# Mutating a nanobody against an Acidocella response regulator receiver protein

The surface covered by this nanobody (VHH) was a patch of helices and adjoining loops on a response regulator receiver protein from Acidocella. It combined small residues and leucines with polar side chains and accessible backbone groups.

Target sequence: MAESRPLVLVHSDEEPVGQALRFALALEGVEVGLCASGSALLARRDLSLAVCLVLRHAPPQLDGCALAALVRQAGVAARVLLLAPSLSPQMQAQARAAGVWLVLETPVQGDVLVETIVACVPGRRDYVESLKEQTG

Starting nanobody: QVQLQESGGGLVQAGGSLRLSCAASGSILSIATMGWYRQAPGKQRELVAAIFSNGLTNYANSVKGRFTISRDNAANTVYLQMNSLKPEDTAVYYCNVSLFDSRDNLYTYWGQGTQVTVSS

Predicted structure:
């Protein structure tokens, strides 16, 4: 294993889903930081070390596209995965303009979310696929 | 409601320096970013520099090493020190501030813009 694990920051409110996700990703060798708010996410001192950010989009209260744009403005290289209640053409255009890597329509199955986050980690997909071939 | 007060623009010779400032006032809860964009005639508005609540800074490649962004947190003021100015830096410079309210809603405000003209 690498000496340090890739860091993924997840914009999630305080609920069992966030903790379950952290558990599942730890088994994949991924460290997860849970952030209860967009402001908490942007305030993290390790934000620039993250390789993937999982952001919520639930307008009007949570504008995940606007948050993604601020992350890009910060020069953070992390891939952005956006969780959205619908995939309208307008929302997808907004996400693309904000530099979002991939949008998933909520609700998302837990195994799909884990697999997508692992794929979001640069170079991680090949490693994970290699492990699956060996074990299975 | 947030008001932005920009200052510091003007005319300068190539190789010279200017310092822009932008003070945010009003109902300010949690500033996420403060920064500067610029727009030259016939061009799209582009990021020049930004400073984030966690201390990260980001600069356009064209200004790295010449421009420095800094922030006075107590005064909610952002500064852009522009050194070694070139004619291609000529543009209207816009202050940009994004903030969160107590419900984590994100709002973005723009200044009116200040002209920077660099003559050769």

Residues are numbered sequentially along each chain, not by an antibody scheme. All structures and binding changes described here were computed, and none was measured.

At the start, the nanobody's CDR3 lay against the target's Ser37, Gly38, Ser39, Leu42, Ala66 and Leu70. CDR2 reached target residues Leu42 to Arg44, Ser48, Leu70 and Gln73 to Gly75, while the nanobody's framework Leu47 also rested on Gln73. Each mutant was built on the current lead, initially this starting nanobody, and compared with it.

## 1. Leu56Met and Asp104Gly

Leu56 in CDR2 rested on the target's Ser48. Asp104 in CDR3 lay against target Ser37 and hydrogen-bonded to the backbone of Gly38 and Ser39 and to the Ser39 side chain.

The mutant was predicted to bind much more weakly, and no reliable pose emerged. Glycine has no carboxylate to accept hydrogen bonds, a plausible cost, although the methionine may also have contributed.

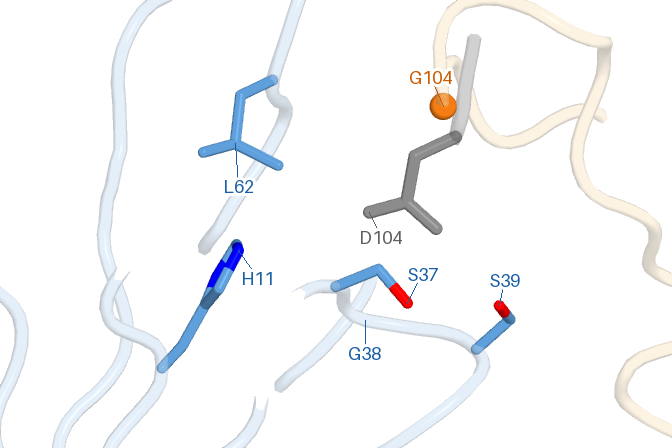
Asp104Gly near target Ser37, Gly38 and Ser39, with the old side chain in gray, the new residue in orange and the target's residues in blue. Here and below, any dashes link polar atoms that lie close in one sampled model; the description keeps to bonds found in a majority of the models.

## 2. Thr33Ala

Thr33 in CDR1 only grazed the target's Leu70 and Gln73.

With alanine there, the nanobody was predicted to bind more tightly, and it became the current lead. Ala33 still brushed Leu70. The nanobody's Tyr37 gained a hydrogen bond to target Gln73, while Asp104 lost its bond to the Ser39 side chain. The smaller residue may have given Gln73 room to settle against the framework.

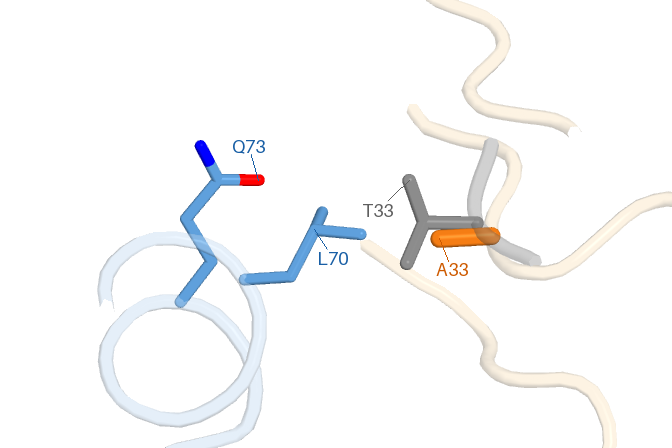
Thr33Ala beside target Leu70 and Gln73.

## 3. Leu99Pro and Asp104Gly

Leu99 in CDR3 had no lasting contact with the target. Asp104 still lay on target Ser37 and bonded to the backbone of Gly38 and Ser39.

By the model, this pair was far less likely to bind. The nanobody could not be placed with confidence. Removing the carboxylate was again a possible cause, but proline could also have distorted the loop just ahead of Phe100.

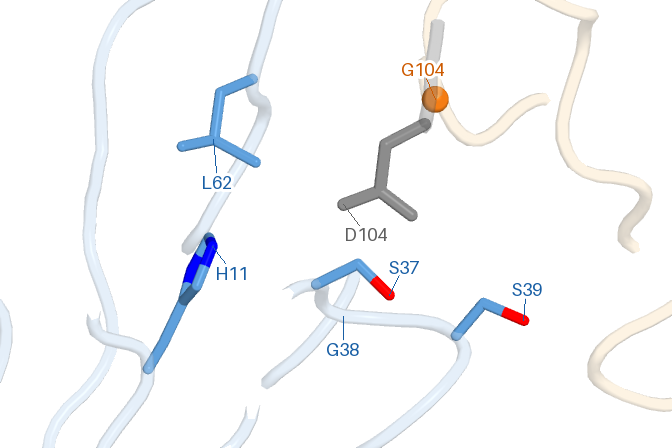
Asp104Gly with target Ser37, Gly38 and Ser39.

## 4. Phe100Leu

The ring of Phe100 in CDR3 packed against the target's Gly38, Ser39 and Leu42.

This mutation alone was predicted to weaken binding greatly, leaving no dependable pose. Leucine is also hydrophobic, so that property was apparently insufficient. Glycine leaves the helix backbone exposed, and a flat ring probably covered it better than a branched side chain could.

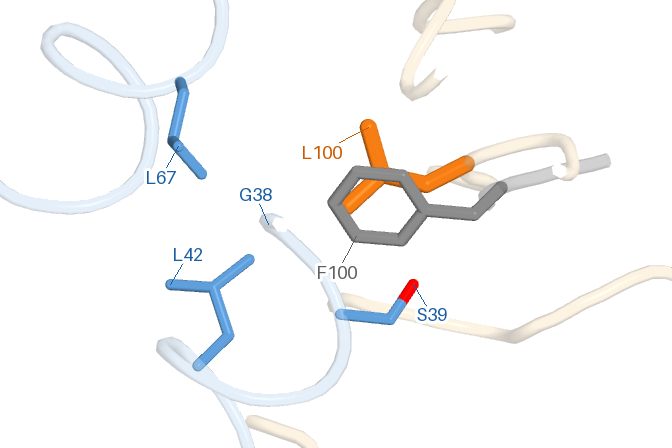
Phe100Leu near target Gly38, Ser39 and Leu42.

## 5. Phe52Val and Leu106Trp

Phe52 in CDR2 spanned the target's Leu70, Gln73 and Ala74. Leu106 in CDR3 sat on target Ala66 and Leu70.

Much weaker binding was predicted, and the model settled on no convincing arrangement. Valine may have left a gap, or tryptophan may have crowded the same helix. The two effects could not be separated.

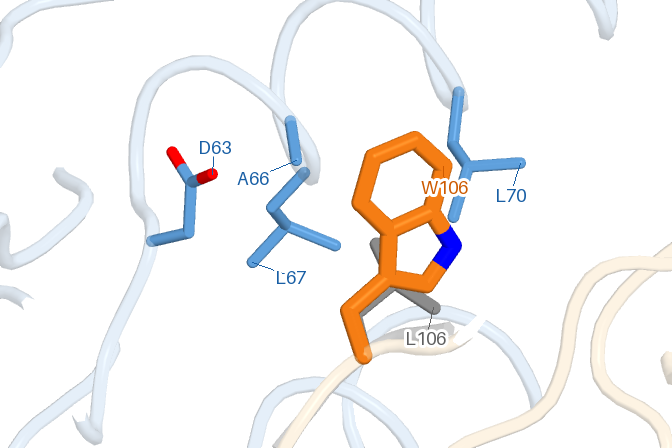
Leu106Trp beside target Ala66, Leu67 and Leu70.

## 6. Asn54Arg and Asn58Ile

Both CDR2 asparagines bonded to the target's backbone. Asn54 did so at Arg44 while packing against it and Ala43, and Asn58 at Gln73 while touching Ala74.

The model rated this mutant far less likely to bind and found no trustworthy pose. Isoleucine cannot make side-chain hydrogen bonds, and arginine would bring a long, positive group near the target's Arg44 and Arg45. Either could have been responsible.

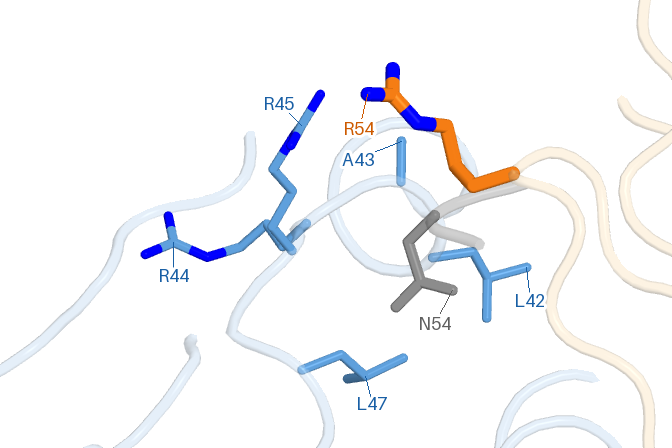
Asn54Arg near target Ala43, Arg44 and Arg45.

## 7. Phe100Leu and Arg103Lys

Phe100 covered target Gly38, Ser39 and Leu42, whereas Arg103 in CDR3 made only glancing contact with target Gln61.

The pair was predicted to bind much more weakly, with its placement uncertain. Phe100Leu had already done this alone on the same lead, so lysine evidently offered no rescue. Its own effect remained unknown.

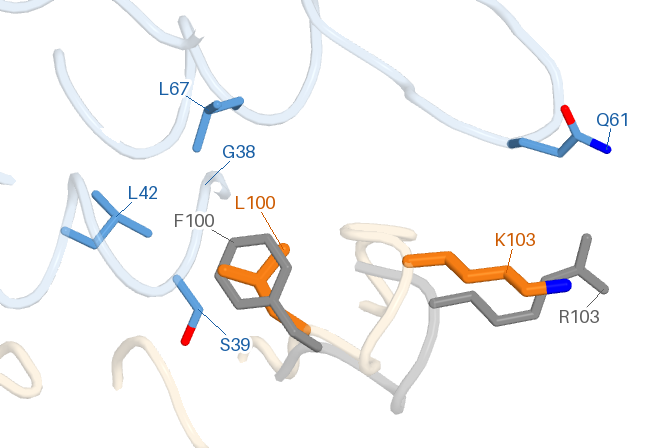
Phe100Leu and Arg103Lys with target Gly38, Ser39, Leu42 and Gln61.

## 8. Phe100Ser and Arg103Lys

Here serine replaced the ring lying over target Gly38, Ser39 and Leu42, and lysine again replaced the arginine near target Gln61.

Binding was far less likely by the model, which gave no credible pose. A small, polar serine would leave most of the ring's footprint uncovered, the probable explanation, though it was not tested without the lysine.

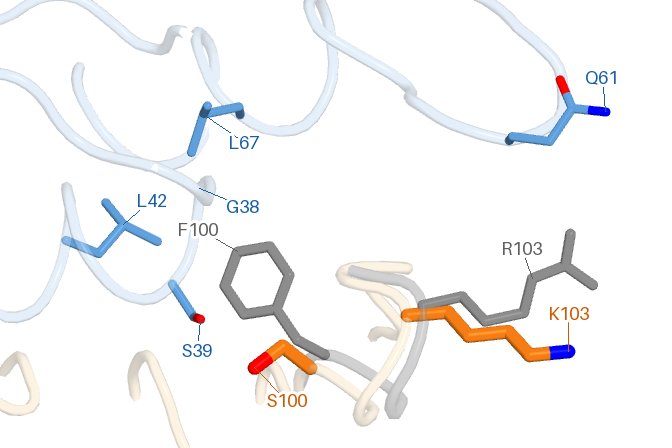
Phe100Ser and Arg103Lys with target Gly38, Ser39, Leu42 and Gln61.

## 9. Ser98Gly

Ser98 in CDR3 rested against the target's Leu70.

The glycine mutant was predicted to bind more weakly. Gly98 made no steady contact, and the nanobody's Asn105 came away from target Gln61, although Asp104 regained its bond to the Ser39 side chain. Even a small side chain seemed useful against Leu70, and glycine may also have loosened the loop.

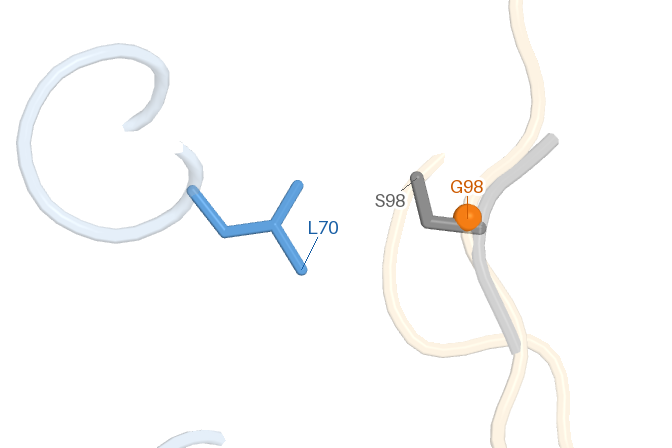
Ser98Gly beside target Leu70.

## 10. Ala33Tyr and Asn58Gln

Ala33 lightly touched target Leu70. Asn58 bonded to the backbone of target Gln73 and packed against Ala74.

The model predicted a large loss of binding strength. Tyr33 packed on Leu70 and Gln73, while Gln58 stayed against Ala74 and moved the hydrogen bond to that residue's backbone. The contacts did not plainly explain the loss. Crowding by the ring or a poorer fit of the longer amide was possible.

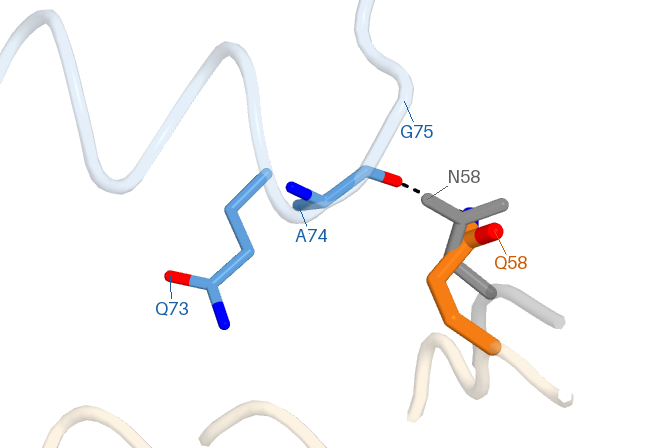
Asn58Gln near target Gln73, Ala74 and Gly75.

## 11. Asn58Val and Asp104Gly

These mutations replaced residues bonded to separate stretches of target backbone, Asn58 at Gln73 and Asp104 at Gly38 and Ser39.

This mutant was predicted to bind far more weakly. Val58 kept only the packing on Ala74, and Gly104 merely grazed target Leu62. New hydrogen bonds appeared from the nanobody's Ser30 to target Ser39, and from Asn105 to the backbone of target Pro60 and Gln61. They apparently could not replace the original ones.

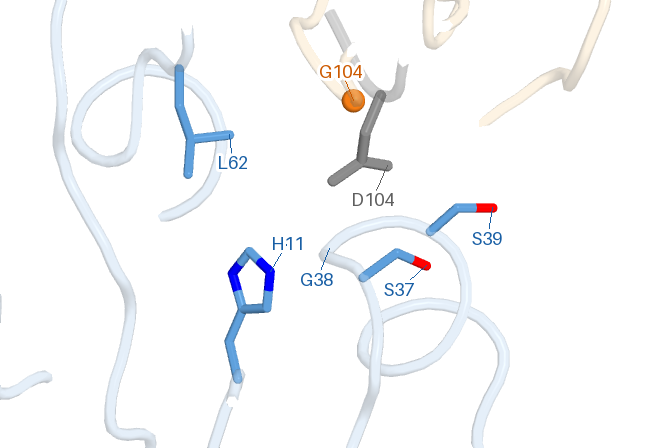
Asp104Gly with target Ser37, Gly38, Ser39 and Leu62.

## 12. Ser53Gly and Leu106Val

Ser53 in CDR2 skimmed the target's Leu42 and Ala43, and Leu106 packed on target Ala66 and Leu70.

Predicted binding was essentially unchanged, so the current lead stayed. Gly53 lost its light contacts, but Val106 kept both partners, suggesting that a smaller aliphatic residue could serve. Elsewhere, the nanobody's Asn96 bonded to target Gln73, and Asp104 added packing on Gly38 and a bond to Ser39. Leu56 and Asn105 lost target Ser48 and Gln61, respectively, perhaps offsetting those gains.

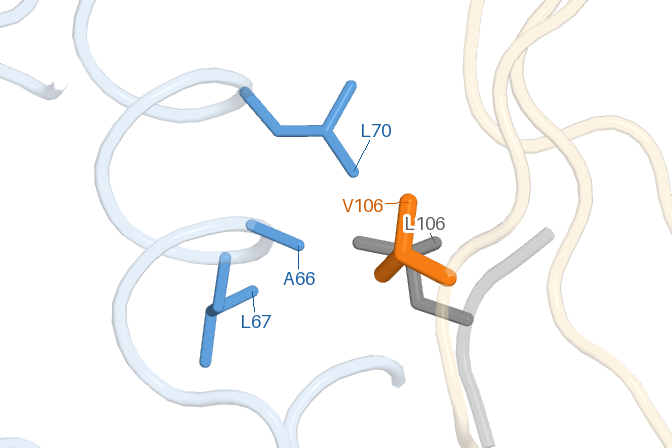
Leu106Val beside target Ala66, Leu67 and Leu70.

## 13. Leu56Ile and Asn105Arg

Leu56 lay on the target's Ser48, and Asn105 in CDR3 on its Gln61.

Tighter binding was predicted, and both mutations joined Thr33Ala in the current lead. Ile56 packed on target Ala74 instead, while Arg105 only brushed Pro60 and Gln61. Target Gln73 exchanged its hydrogen bond with the nanobody's Tyr37 for one with Asn96, and Asp104 recovered its bond to the Ser39 side chain. Nonpolar Ala74 may have suited an aliphatic partner better than serine did, but neither mutation could be credited alone.

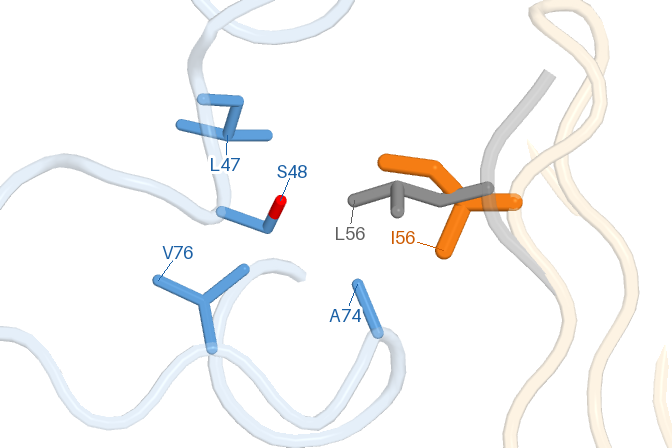
Leu56Ile among target Leu47, Ser48, Ala74 and Val76.

## 14. Ala32Pro and Thr57Ile

Ala32 in CDR1 made slight contact with target Leu42, and Thr57 in CDR2 had no steady target partner.

By the model, the mutant was more likely to bind, and it became the current lead. Neither new residue touched the target consistently, and Phe52 lost its packing on target Leu70, so contacts did not account for the gain. Proline might have stiffened CDR1, or isoleucine steadied the CDR2 strand.

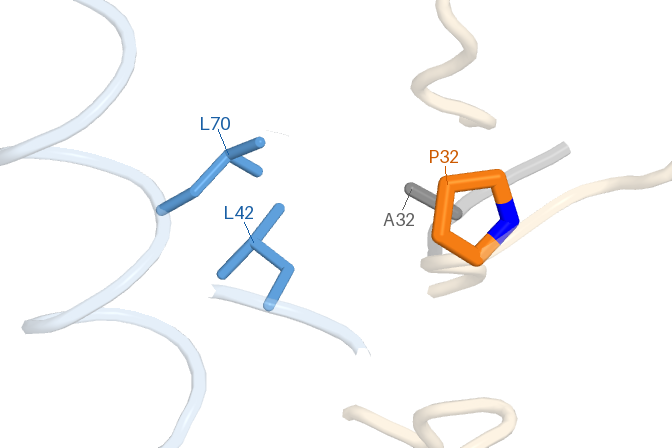
Ala32Pro near target Leu42 and Leu70.

## 15. Ala33Ile and Asp104His

Ala33 sat at the edge of target Leu70. Asp104 lay on target Ser37, bonding to the Gly38 and Ser39 backbone and the Ser39 side chain.

The prediction was for much weaker binding, without a reliable pose. Backbone NH groups at the start of a helix suit a compact, negative carboxylate, which histidine would imitate poorly. Isoleucine may also have refilled the space opened by Thr33Ala.

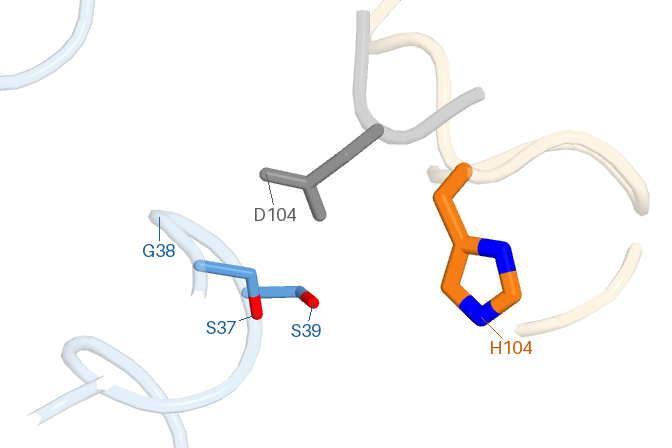
Asp104His, laid onto the earlier design's pose, beside target Ser37, Gly38 and Ser39.

## 16. Phe100Thr

Phe100 still packed against the target's Gly38, Ser39 and Leu42.

The threonine mutant was predicted to bind more weakly and was set aside. Thr100 scarcely reached Ser39, although Asp104 gained packing there. Like leucine and serine, threonine probably lacked the ring's broad face. The predicted loss was milder than with leucine, but the lead had changed in between, so the two could not be ranked directly.

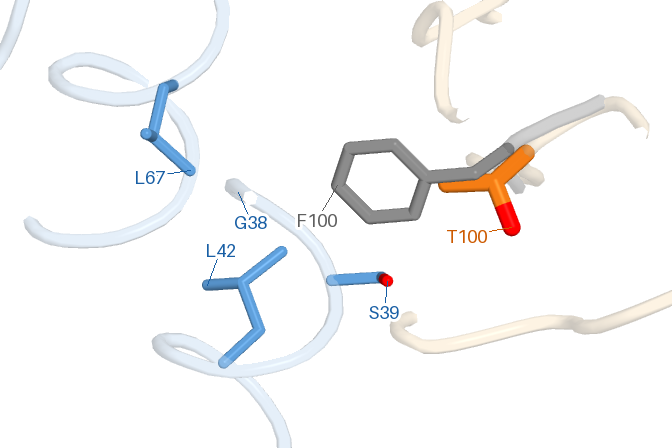
Phe100Thr near target Gly38, Ser39 and Leu42.

## The resulting nanobody

The best design was mutant 14, carrying Ala32Pro, Thr33Ala, Leu56Ile, Thr57Ile and Asn105Arg. It was predicted to bind much more tightly than the starting nanobody, with a confidently modelled interface.

Final nanobody: QVQLQESGGGLVQAGGSLRLSCAASGSILSIPAMGWYRQAPGKQRELVAAIFSNGIINYANSVKGRFTISRDNAANTVYLQMNSLKPEDTAVYYCNVSLFDSRDRLYTYWGQGTQVTVSS

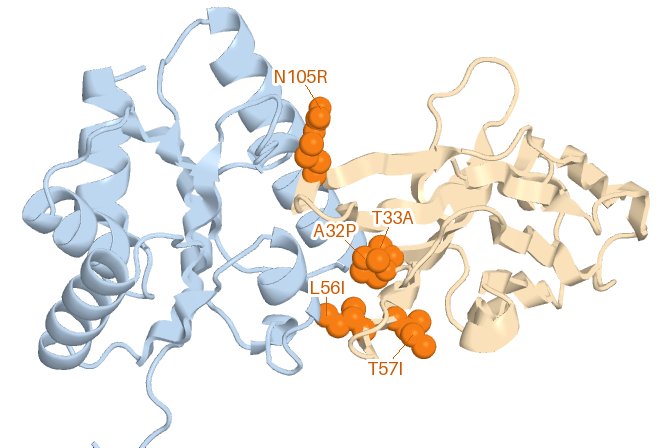
The whole final complex, with the target in pale blue, the nanobody in pale orange and side chains that differ from the start as orange spheres.

## What the predictions favor

At the target helix beginning with Gly38, the predictions favored the nanobody's aromatic Phe100 over Gly38, Ser39 and Leu42, with Asp104 bonding to the backbone alongside. Every mutant that replaced either fared worse, although Asp104 was never changed alone. Short amides at nanobody positions 54 and 58 appeared to suit the target backbone at Leu42, Arg44 and Gln73, also on evidence from paired mutations.

In the final model, target Gln73 was surrounded by the nanobody's Tyr37, Leu47, Ala50, Phe52 and Asn96, with Tyr37 and Asn96 supplying hydrogen bonds. Near target Leu70, the predictions favored a small alanine at nanobody position 33, serine over glycine at 98, and a modest aliphatic residue at 106. Ile56 packed on target Leu47 and Ala74, and Arg103 and Arg105 met target Gln61. Pro32 and Ile57 were favored as a pair, for unclear reasons.

The changes to avoid, by these predictions, were losing the ring at 100 or the side chain at 98 and, less certainly, replacing the backbone-bonding residues, shrinking Phe52, or adding bulk at 33 or 106.